Designing a minibinder for an RNA 2',3'-cyclic phosphodiesterase

Let's begin with a tryptophan. It sits in a loop of our target, the RNA 2',3'-cyclic phosphodiesterase from Evansella, at a site that also offers hydrophobic strand residues and several lysines and arginines. Every structure and binding outcome here is predicted by computer, and none is measured.

Here is the target: MANTHHFIGISLPKSIRSNLVEIQHKLNLSHYFKKLTNASDFHITLLFLGGWNLEKKEKLWDSLHGKMEGIPPFQLSLNKISFFGKEEQPRVVWVGLEENKTLIQLHDAIIEVADIHGFELDKRPFRPHITLGKSFASKETFHYKTITDQWGKAFPVDEINLFQVIPGQSPMYKSISKIKLSR

And here is the starting binder, a helical protein of 90 residues: MTPEEEERARSVLDTVADQLMFQLMKRLLALRAQGRPEDEAEMEEIREALIGLVPLFESYSPEEKEKFPPEYRELMRELKREYERQRRRQ

Modelled complex:
Amino acid sequence: MANTHHFIGISLPKSIRSNLVEIQHKLNLSHYFKKLTNASDFHITLLFLGGWNLEKKEKLWDSLHGKMEGIPPFQLSLNKISFFGKEEQPRVVWVGLEENKTLIQLHDAIIEVADIHGFELDKRPFRPHITLGKSFASKETFHYKTITDQWGKAFPVDEINLFQVIPGQSPMYKSISKIKLSR
Amino acid sequence: MTPEEEERARSVLDTVADQLMFQLMKRLLALRAQGRPEDEAEMEEIREALIGLVPLFESYSPEEKEKFPPEYRELMRELKREYERQRRRQ
């Protein structure tokens, strides 16, 4: 295999994955979107690495072991439904996260190490989220109920994952390595 | 690709799959331009991956597709024909 594709992210516990599937159903997302995120694919993206440069990615991942020792395990909570794209026909519908200082610290640490290793970085602000659906495919204007969902349940984050991306498959993402926070 | 063209395309790259698709497009077109025989296997692997991502690109609106340079859109039209050919055999 000449090339493999990767990103760094946070995997979600089973109870959260089940809750997200329930939200997909409650919002009737299959009526509006061509592609719903597979339950096994729910994640929070921290850094896209892409393909090629396997040695460089390996060096980055090794460097992160040391960097992650300074970041304790923390809690995250889901907080809202939102979207990217046009209000009437959103490109992506996602679930947001309560602001978390440690999550920002974690992302910044990963970006700092990636910059040192010469990775090209996305200049857009960090906007942590969990994608529920994409590829709007309805003739109807998107409508969703914003009040009925249950928010606020915390879940632990005690590791980061190196995910392999397998194009054209569902599920598309596979965790192939992990670094624990606070060892 | 100019910095302005890249920034324009990146404005619609919201998910890992979007970013992967764009990277694969860029790599395939760069390898085609070099025309080296030793790149043939890599180009074929990229083509297969991009064929799997045709539904993603086809889900973009016409306005969103216009964020990509013309040669990128032409590449995906080419791969769409291959994608459709494969589906007809199911």
């Amino acid at each position: 295999m000449a090339n493999t594709h990767h990103f760094i992210g946070i995997s979600l516990p089973k109870s959260i994955r089940s809750n997200l599937v329930e939200i997909q159903h409650k919002l009737n997302l299959s009526h509006y979107f061509k592609k719903l995120t597979n339950a096994s694919d729910f994640h929070i993206t921290l850094l896209f690495l892409g393909g090629w440069n396997l040695e460089k990615k390996e060096k980055l991942w090794d460097s992160l072991h040391g960097k992650m020792e300074g970041i304790p395990p923390f809690q995250l909570s889901l907080n809202k439904i939102s979207f990217f794209g046009k209000e009437e026909q959103p490109r992506v519908v996602w679930v947001g996260l309560e602001e978390n200082k440690t999550l920002i610290q974690l992302h910044d640490a990963i970006i700092e190490v990636a910059d040192i290793h010469g990775f090209e970085l996305d200049k857009r602000p960090f906007r942590p989220h969990i994608t529920l659906g994409k590829s709007f495919a309805s003739k109807e204007t998107f409508h969703y109920k914003t009040i009925t969902d249950q928010w606020g349940k915390a879940f632990p984050v005690d590791e980061i994952n190196l995910f392999q991306v397998i194009p054209g498959q569902s599920p598309m993402y596979k965790s192939i390595s992990k670094i624990k926070l606070s060892r | 690709m100019t910095p302005e063209e890249e920034e324009r395309a990146r404005s619609v790259l919201d998910t890992v799959a979007d970013q992967l698709m764009f990277q694969l497009m860029k790599r395939l077109l760069a390898l085609r331009a070099q025309g080296r025989p030793e790149d043939e296997a890599e180009m074929e692997e990229i083509r297969e991956a991009l064929i799997g991502l045709v539904p993603l690109f086809e889900s973009y609106s016409p306005e969103e597709k216009e964020k990509f340079p013309p040669e990128y859109r032409e590449l995906m039209r080419e791969l769409k024909r291959e994608y459709e050919r494969q589906r007809r055999r199911q």

Substitutions are always in the binder, and each variant is compared with the baseline, the best design so far.

The L13A variant's predicted affinity for the target is maintained. This loop residue hydrogen-bonds to target Arg124 through its backbone, which alanine does just as well as leucine.

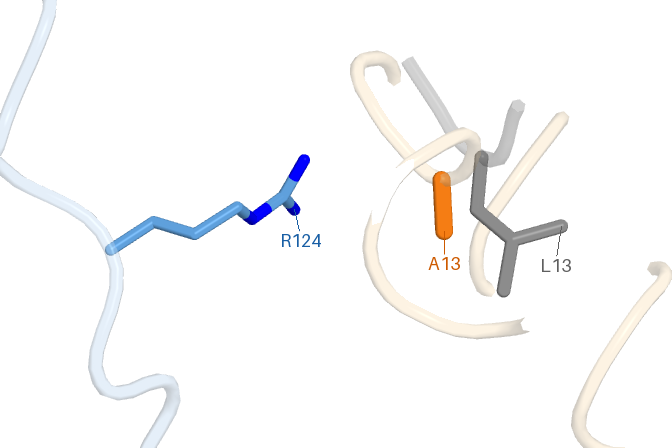
L13A beside target Arg124, with the old side chain gray, the new one orange and target residues blue. Each close-up shows one of several predicted models, with close polar atoms joined by dashes; only those that persist from model to model count as bonds in the text.

D14L with E45W renders the binder far less potent in the prediction. Binder Asp14, in the same loop, lies against target Phe84 and Val92 and forms a salt bridge with Arg91, while binder Glu45, in helix 3, only grazes the target's N-terminus. No reliable complex emerges, and either substitution could be responsible.

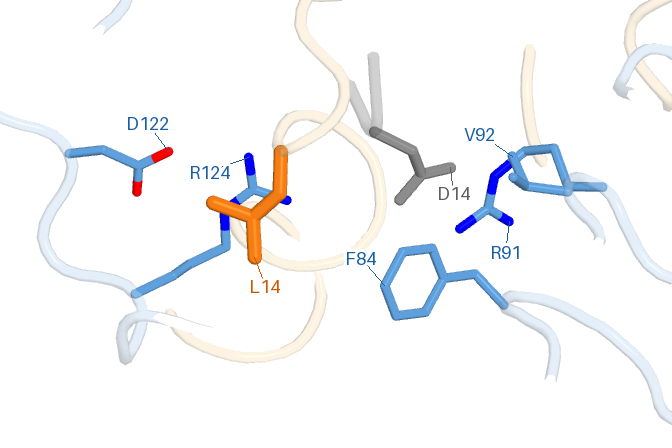
D14L overlaid on the earlier pose, with target Phe84, Arg91 and Val92.

For L20Y, the computed effect on binding is neutral. In helix 2, leucine rests against target His5, Phe48, Val165 and Pro167. Tyrosine keeps these and reaches Met172, so there seems to be room for a ring, though no net reward.

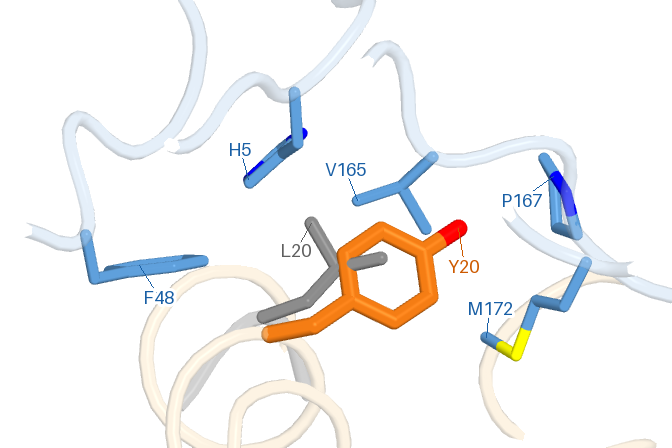
L20Y with target His5, Phe48, Val165, Pro167 and Met172.

The D14A, E42P variant's modelled affinity is about the same. Alanine still touches target Phe84 but gives up Val92 and the Arg91 salt bridge, while proline in helix 3 loses the hydrogen bond to target Trp52, our tryptophan. Neither polar link appears essential.

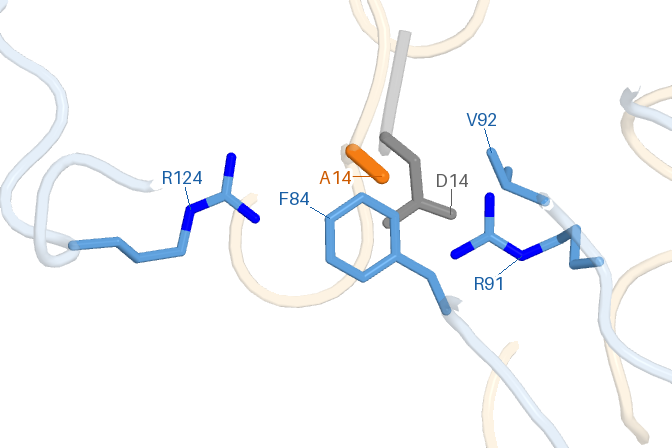
D14A with target Phe84, Arg91, Val92 and Arg124.

D14Y with R27P leaves a much weaker predicted binder, with no dependable placement on the target. Tyrosine may crowd the loop, while proline removes an arginine lying against target Trp52 and may distort helix 2. We cannot separate these explanations.

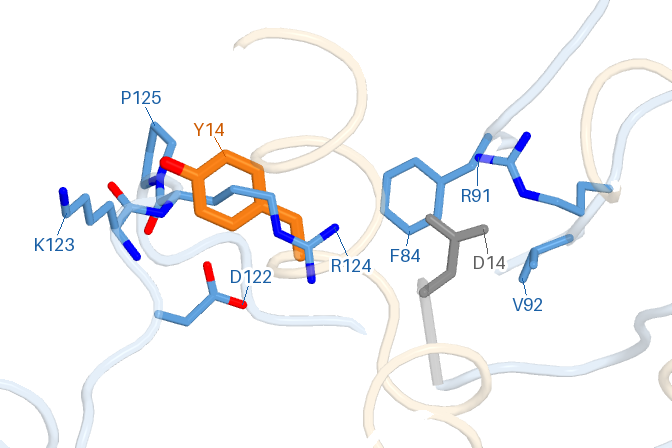
D14Y overlaid on the earlier pose, with target Phe84, Arg91, Val92 and Arg124.

For R27V with E45D, the computed effect is strongly unfavorable, and again the model cannot settle on a complex. Binder Glu45 hardly meets the target, so I suspect the loss of Arg27 from target Trp52, although the pairing leaves that unproven.

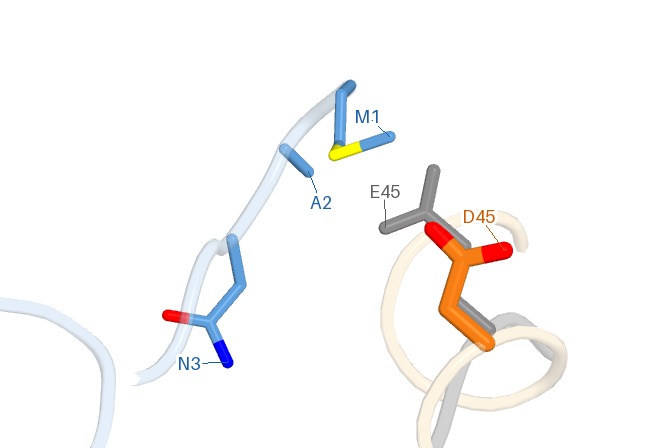
E45D overlaid on the earlier pose, with target Met1, Ala2 and Asn3.

The D14G variant's predicted affinity decreases. Glycine loses the salt bridge to target Arg91 and only brushes Phe84. Since the alanine variant manages without that bridge, the likelier cost is lost contact with Phe84, or a floppier loop.

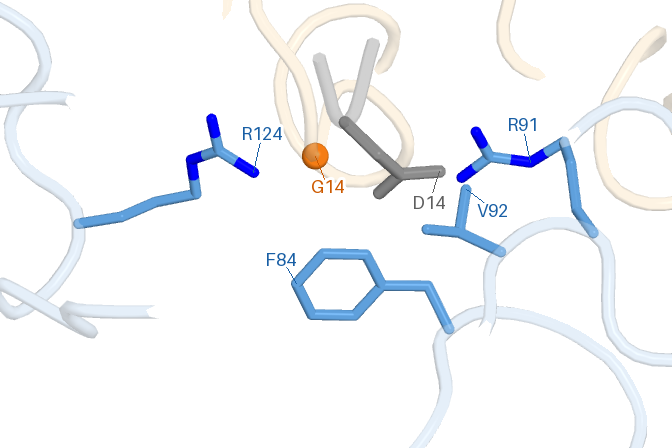
D14G with target Phe84, Arg91, Val92 and Arg124.

A17E makes the binder more potent in the model. Alanine in helix 2 scarcely reaches target Met172 and Tyr173. Glutamate lies against Met172 and forms salt bridges with target Lys35 and Lys134, plausibly supplying the negative charge this patch suits. This becomes our baseline.

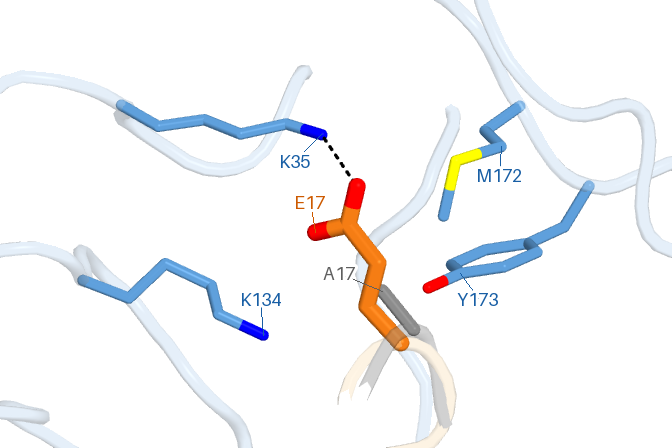
A17E with target Lys35, Lys134, Met172 and Tyr173.

For L24V with R27M, the predicted effect is very unfavorable. Leucine in helix 2 touches target His5 and Trp52, whereas the shorter valine just skims His5. Methionine still meets Trp52, but binder Glu42 loses its hydrogen bond there. Looser packing around the tryptophan may be the cause, through either change.

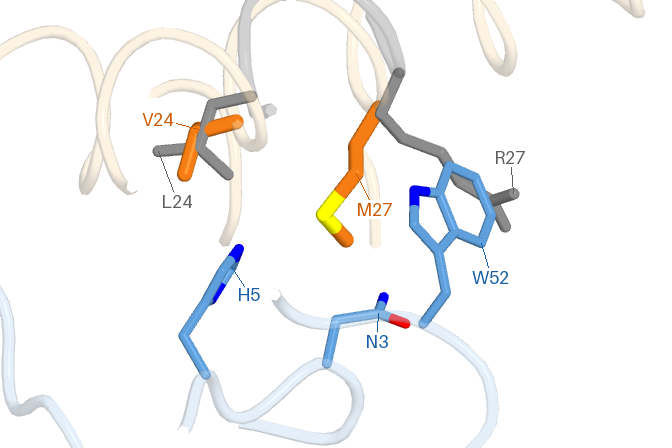
L24V and R27M with target Asn3, His5 and Trp52.

The E42Q variant's computed affinity holds steady. Glutamine drops the hydrogen bond to target Trp52 and only grazes Asn3. As with proline here, that bond looks dispensable.

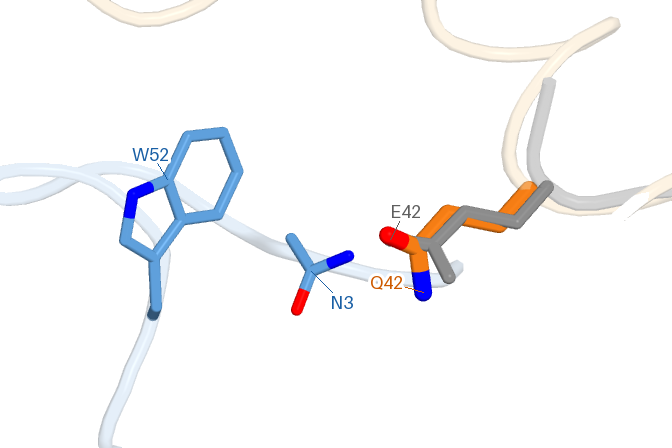
E42Q with target Asn3 and Trp52.

Q23S renders the binder more potent, by prediction. In the baseline, this helix 2 glutamine leans on target Phe48. Serine instead hydrogen-bonds to target His5, which apparently outweighs binder Leu24 slipping off Trp52. We carry it forward alongside A17E.

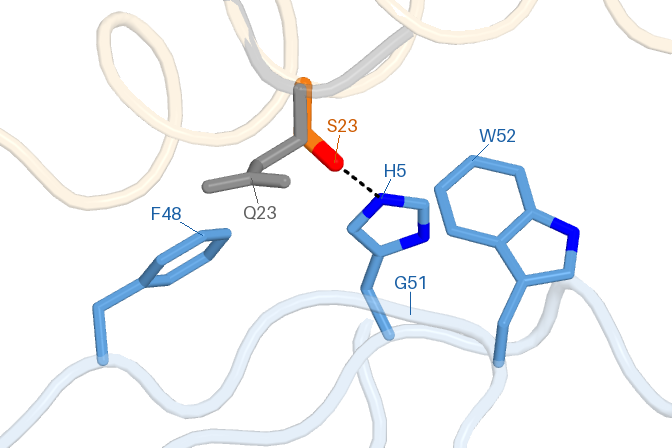
Q23S with target His5, Phe48, Gly51 and Trp52.

For L20A with Y60L, the modelled effect is unfavorable. Alanine keeps target His5 but loses Val165 and Pro167, and leucine in the binder's loop fails to hold tyrosine's contact with target Arg91. Both remove packing, so both may contribute.

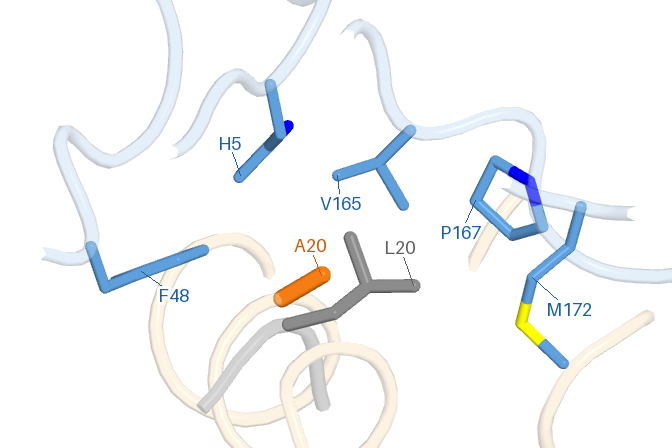
L20A with target His5, Phe48, Val165, Pro167 and Met172.

The E17R variant's predicted affinity falls sharply, and no trustworthy complex forms. A positive side chain replaces the partner of target Lys35 and Lys134, so repulsion is the natural inference.

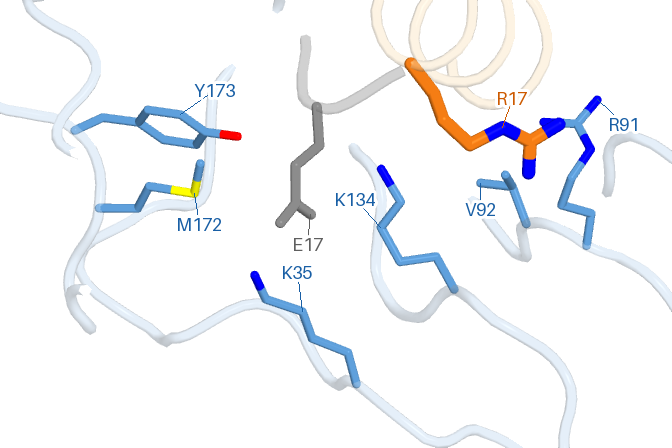
E17R overlaid on the earlier pose, with target Lys35, Lys134 and Met172.

E17Y makes the modelled binder less potent. Tyrosine keeps target Met172 but cannot form salt bridges with the lysines. Notice the order at this position: negative is best, neutral is poorer, and positive is worst, which points to charge.

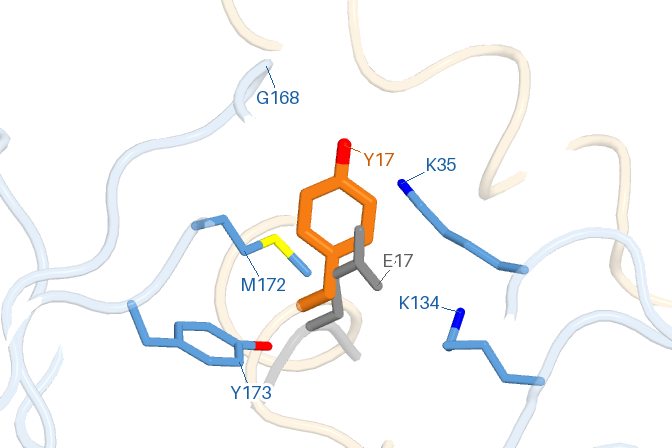
E17Y with target Lys35, Lys134, Met172 and Tyr173.

For E17Y with R27A, the computed effect is severely unfavorable, with no convincing binding arrangement. Besides losing the lysine salt bridges, the binder loses the arginine against target Trp52. E17Y alone costs less, so this is our clearest evidence that Arg27 matters, perhaps through a cation–π interaction.

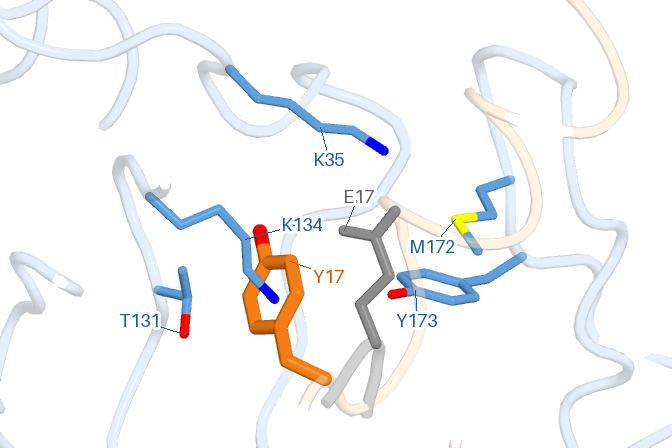
E17Y overlaid on the earlier pose, with target Lys35, Lys134 and Met172.

The L13F variant's predicted affinity drops. The backbone hydrogen bond to target Arg124 survives, and the contacts offer no clear explanation. Since alanine is tolerated here, bulk may be the trouble.

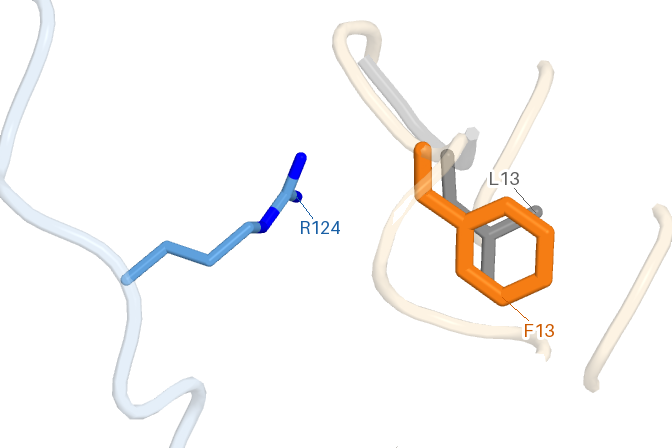
L13F beside target Arg124.

D18E with Q19K renders the binder more potent in the prediction. In helix 2, glutamate keeps aspartate's salt bridge to target Arg91, and lysine keeps glutamine's contact with Phe48, despite the like charge of Arg124 nearby. Elsewhere, binder Ser59 and Ser61 gain contact with target Phe136 and Lys86. The longer side chains may reseat the binder, but neither can claim the credit alone. We keep both.

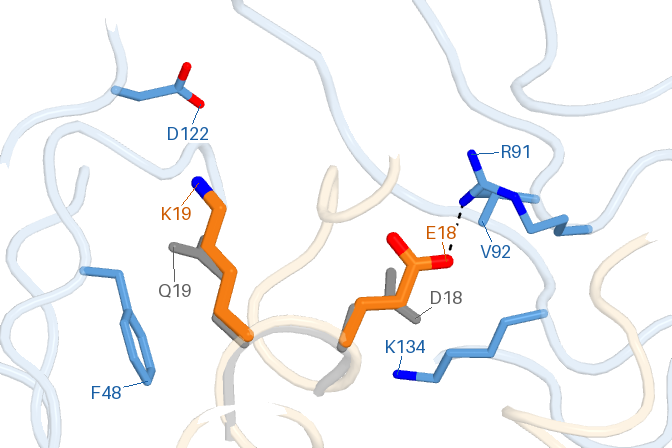
D18E and Q19K with target Phe48, Arg91, Val92, Asp122 and Lys134.

The best design, then, carries A17E, D18E, Q19K and Q23S, and is predicted to bind far better than the starting one, with a confidently modelled interface.

Here is its sequence: MTPEEEERARSVLDTVEEKLMFSLMKRLLALRAQGRPEDEAEMEEIREALIGLVPLFESYSPEEKEKFPPEYRELMRELKREYERQRRRQ

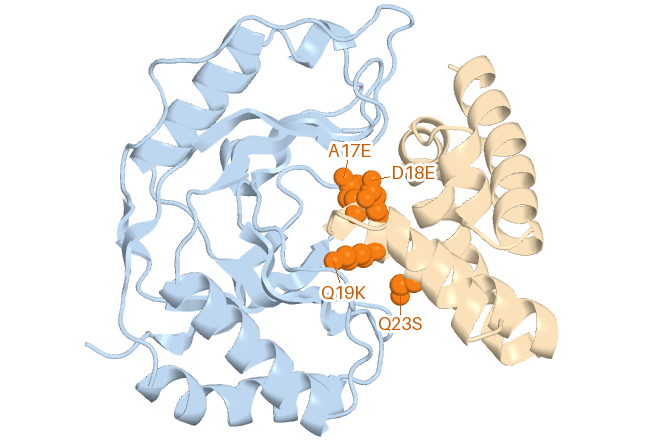
The final complex, with the target pale blue, the binder pale orange and the changed side chains as orange spheres.

So what does this target want? The predictions favor an interface carried by binder helix 2 and the loop before it. They favor glutamate at position 17 facing target Lys35 and Lys134, serine at 23 for His5, and arginine at 27 against Trp52. Glutamate at 18, toward target Arg91, and lysine at 19, on Phe48, are favored as a pair. Substantial hydrophobic side chains at 20 and 24 look safest, though they are shortened only alongside other changes. Binder Val16 nestles among target Phe7, Thr45, Phe48 and Tyr173, but remains untested.

In the loop, the predictions favor leucine or alanine at 13 and aspartate or alanine at 14, while position 42 is forgiving. They argue against phenylalanine at 13, glycine at 14 and, less certainly, bulk at 14. Above all, they warn against replacing Arg27 or putting a positive charge at 17.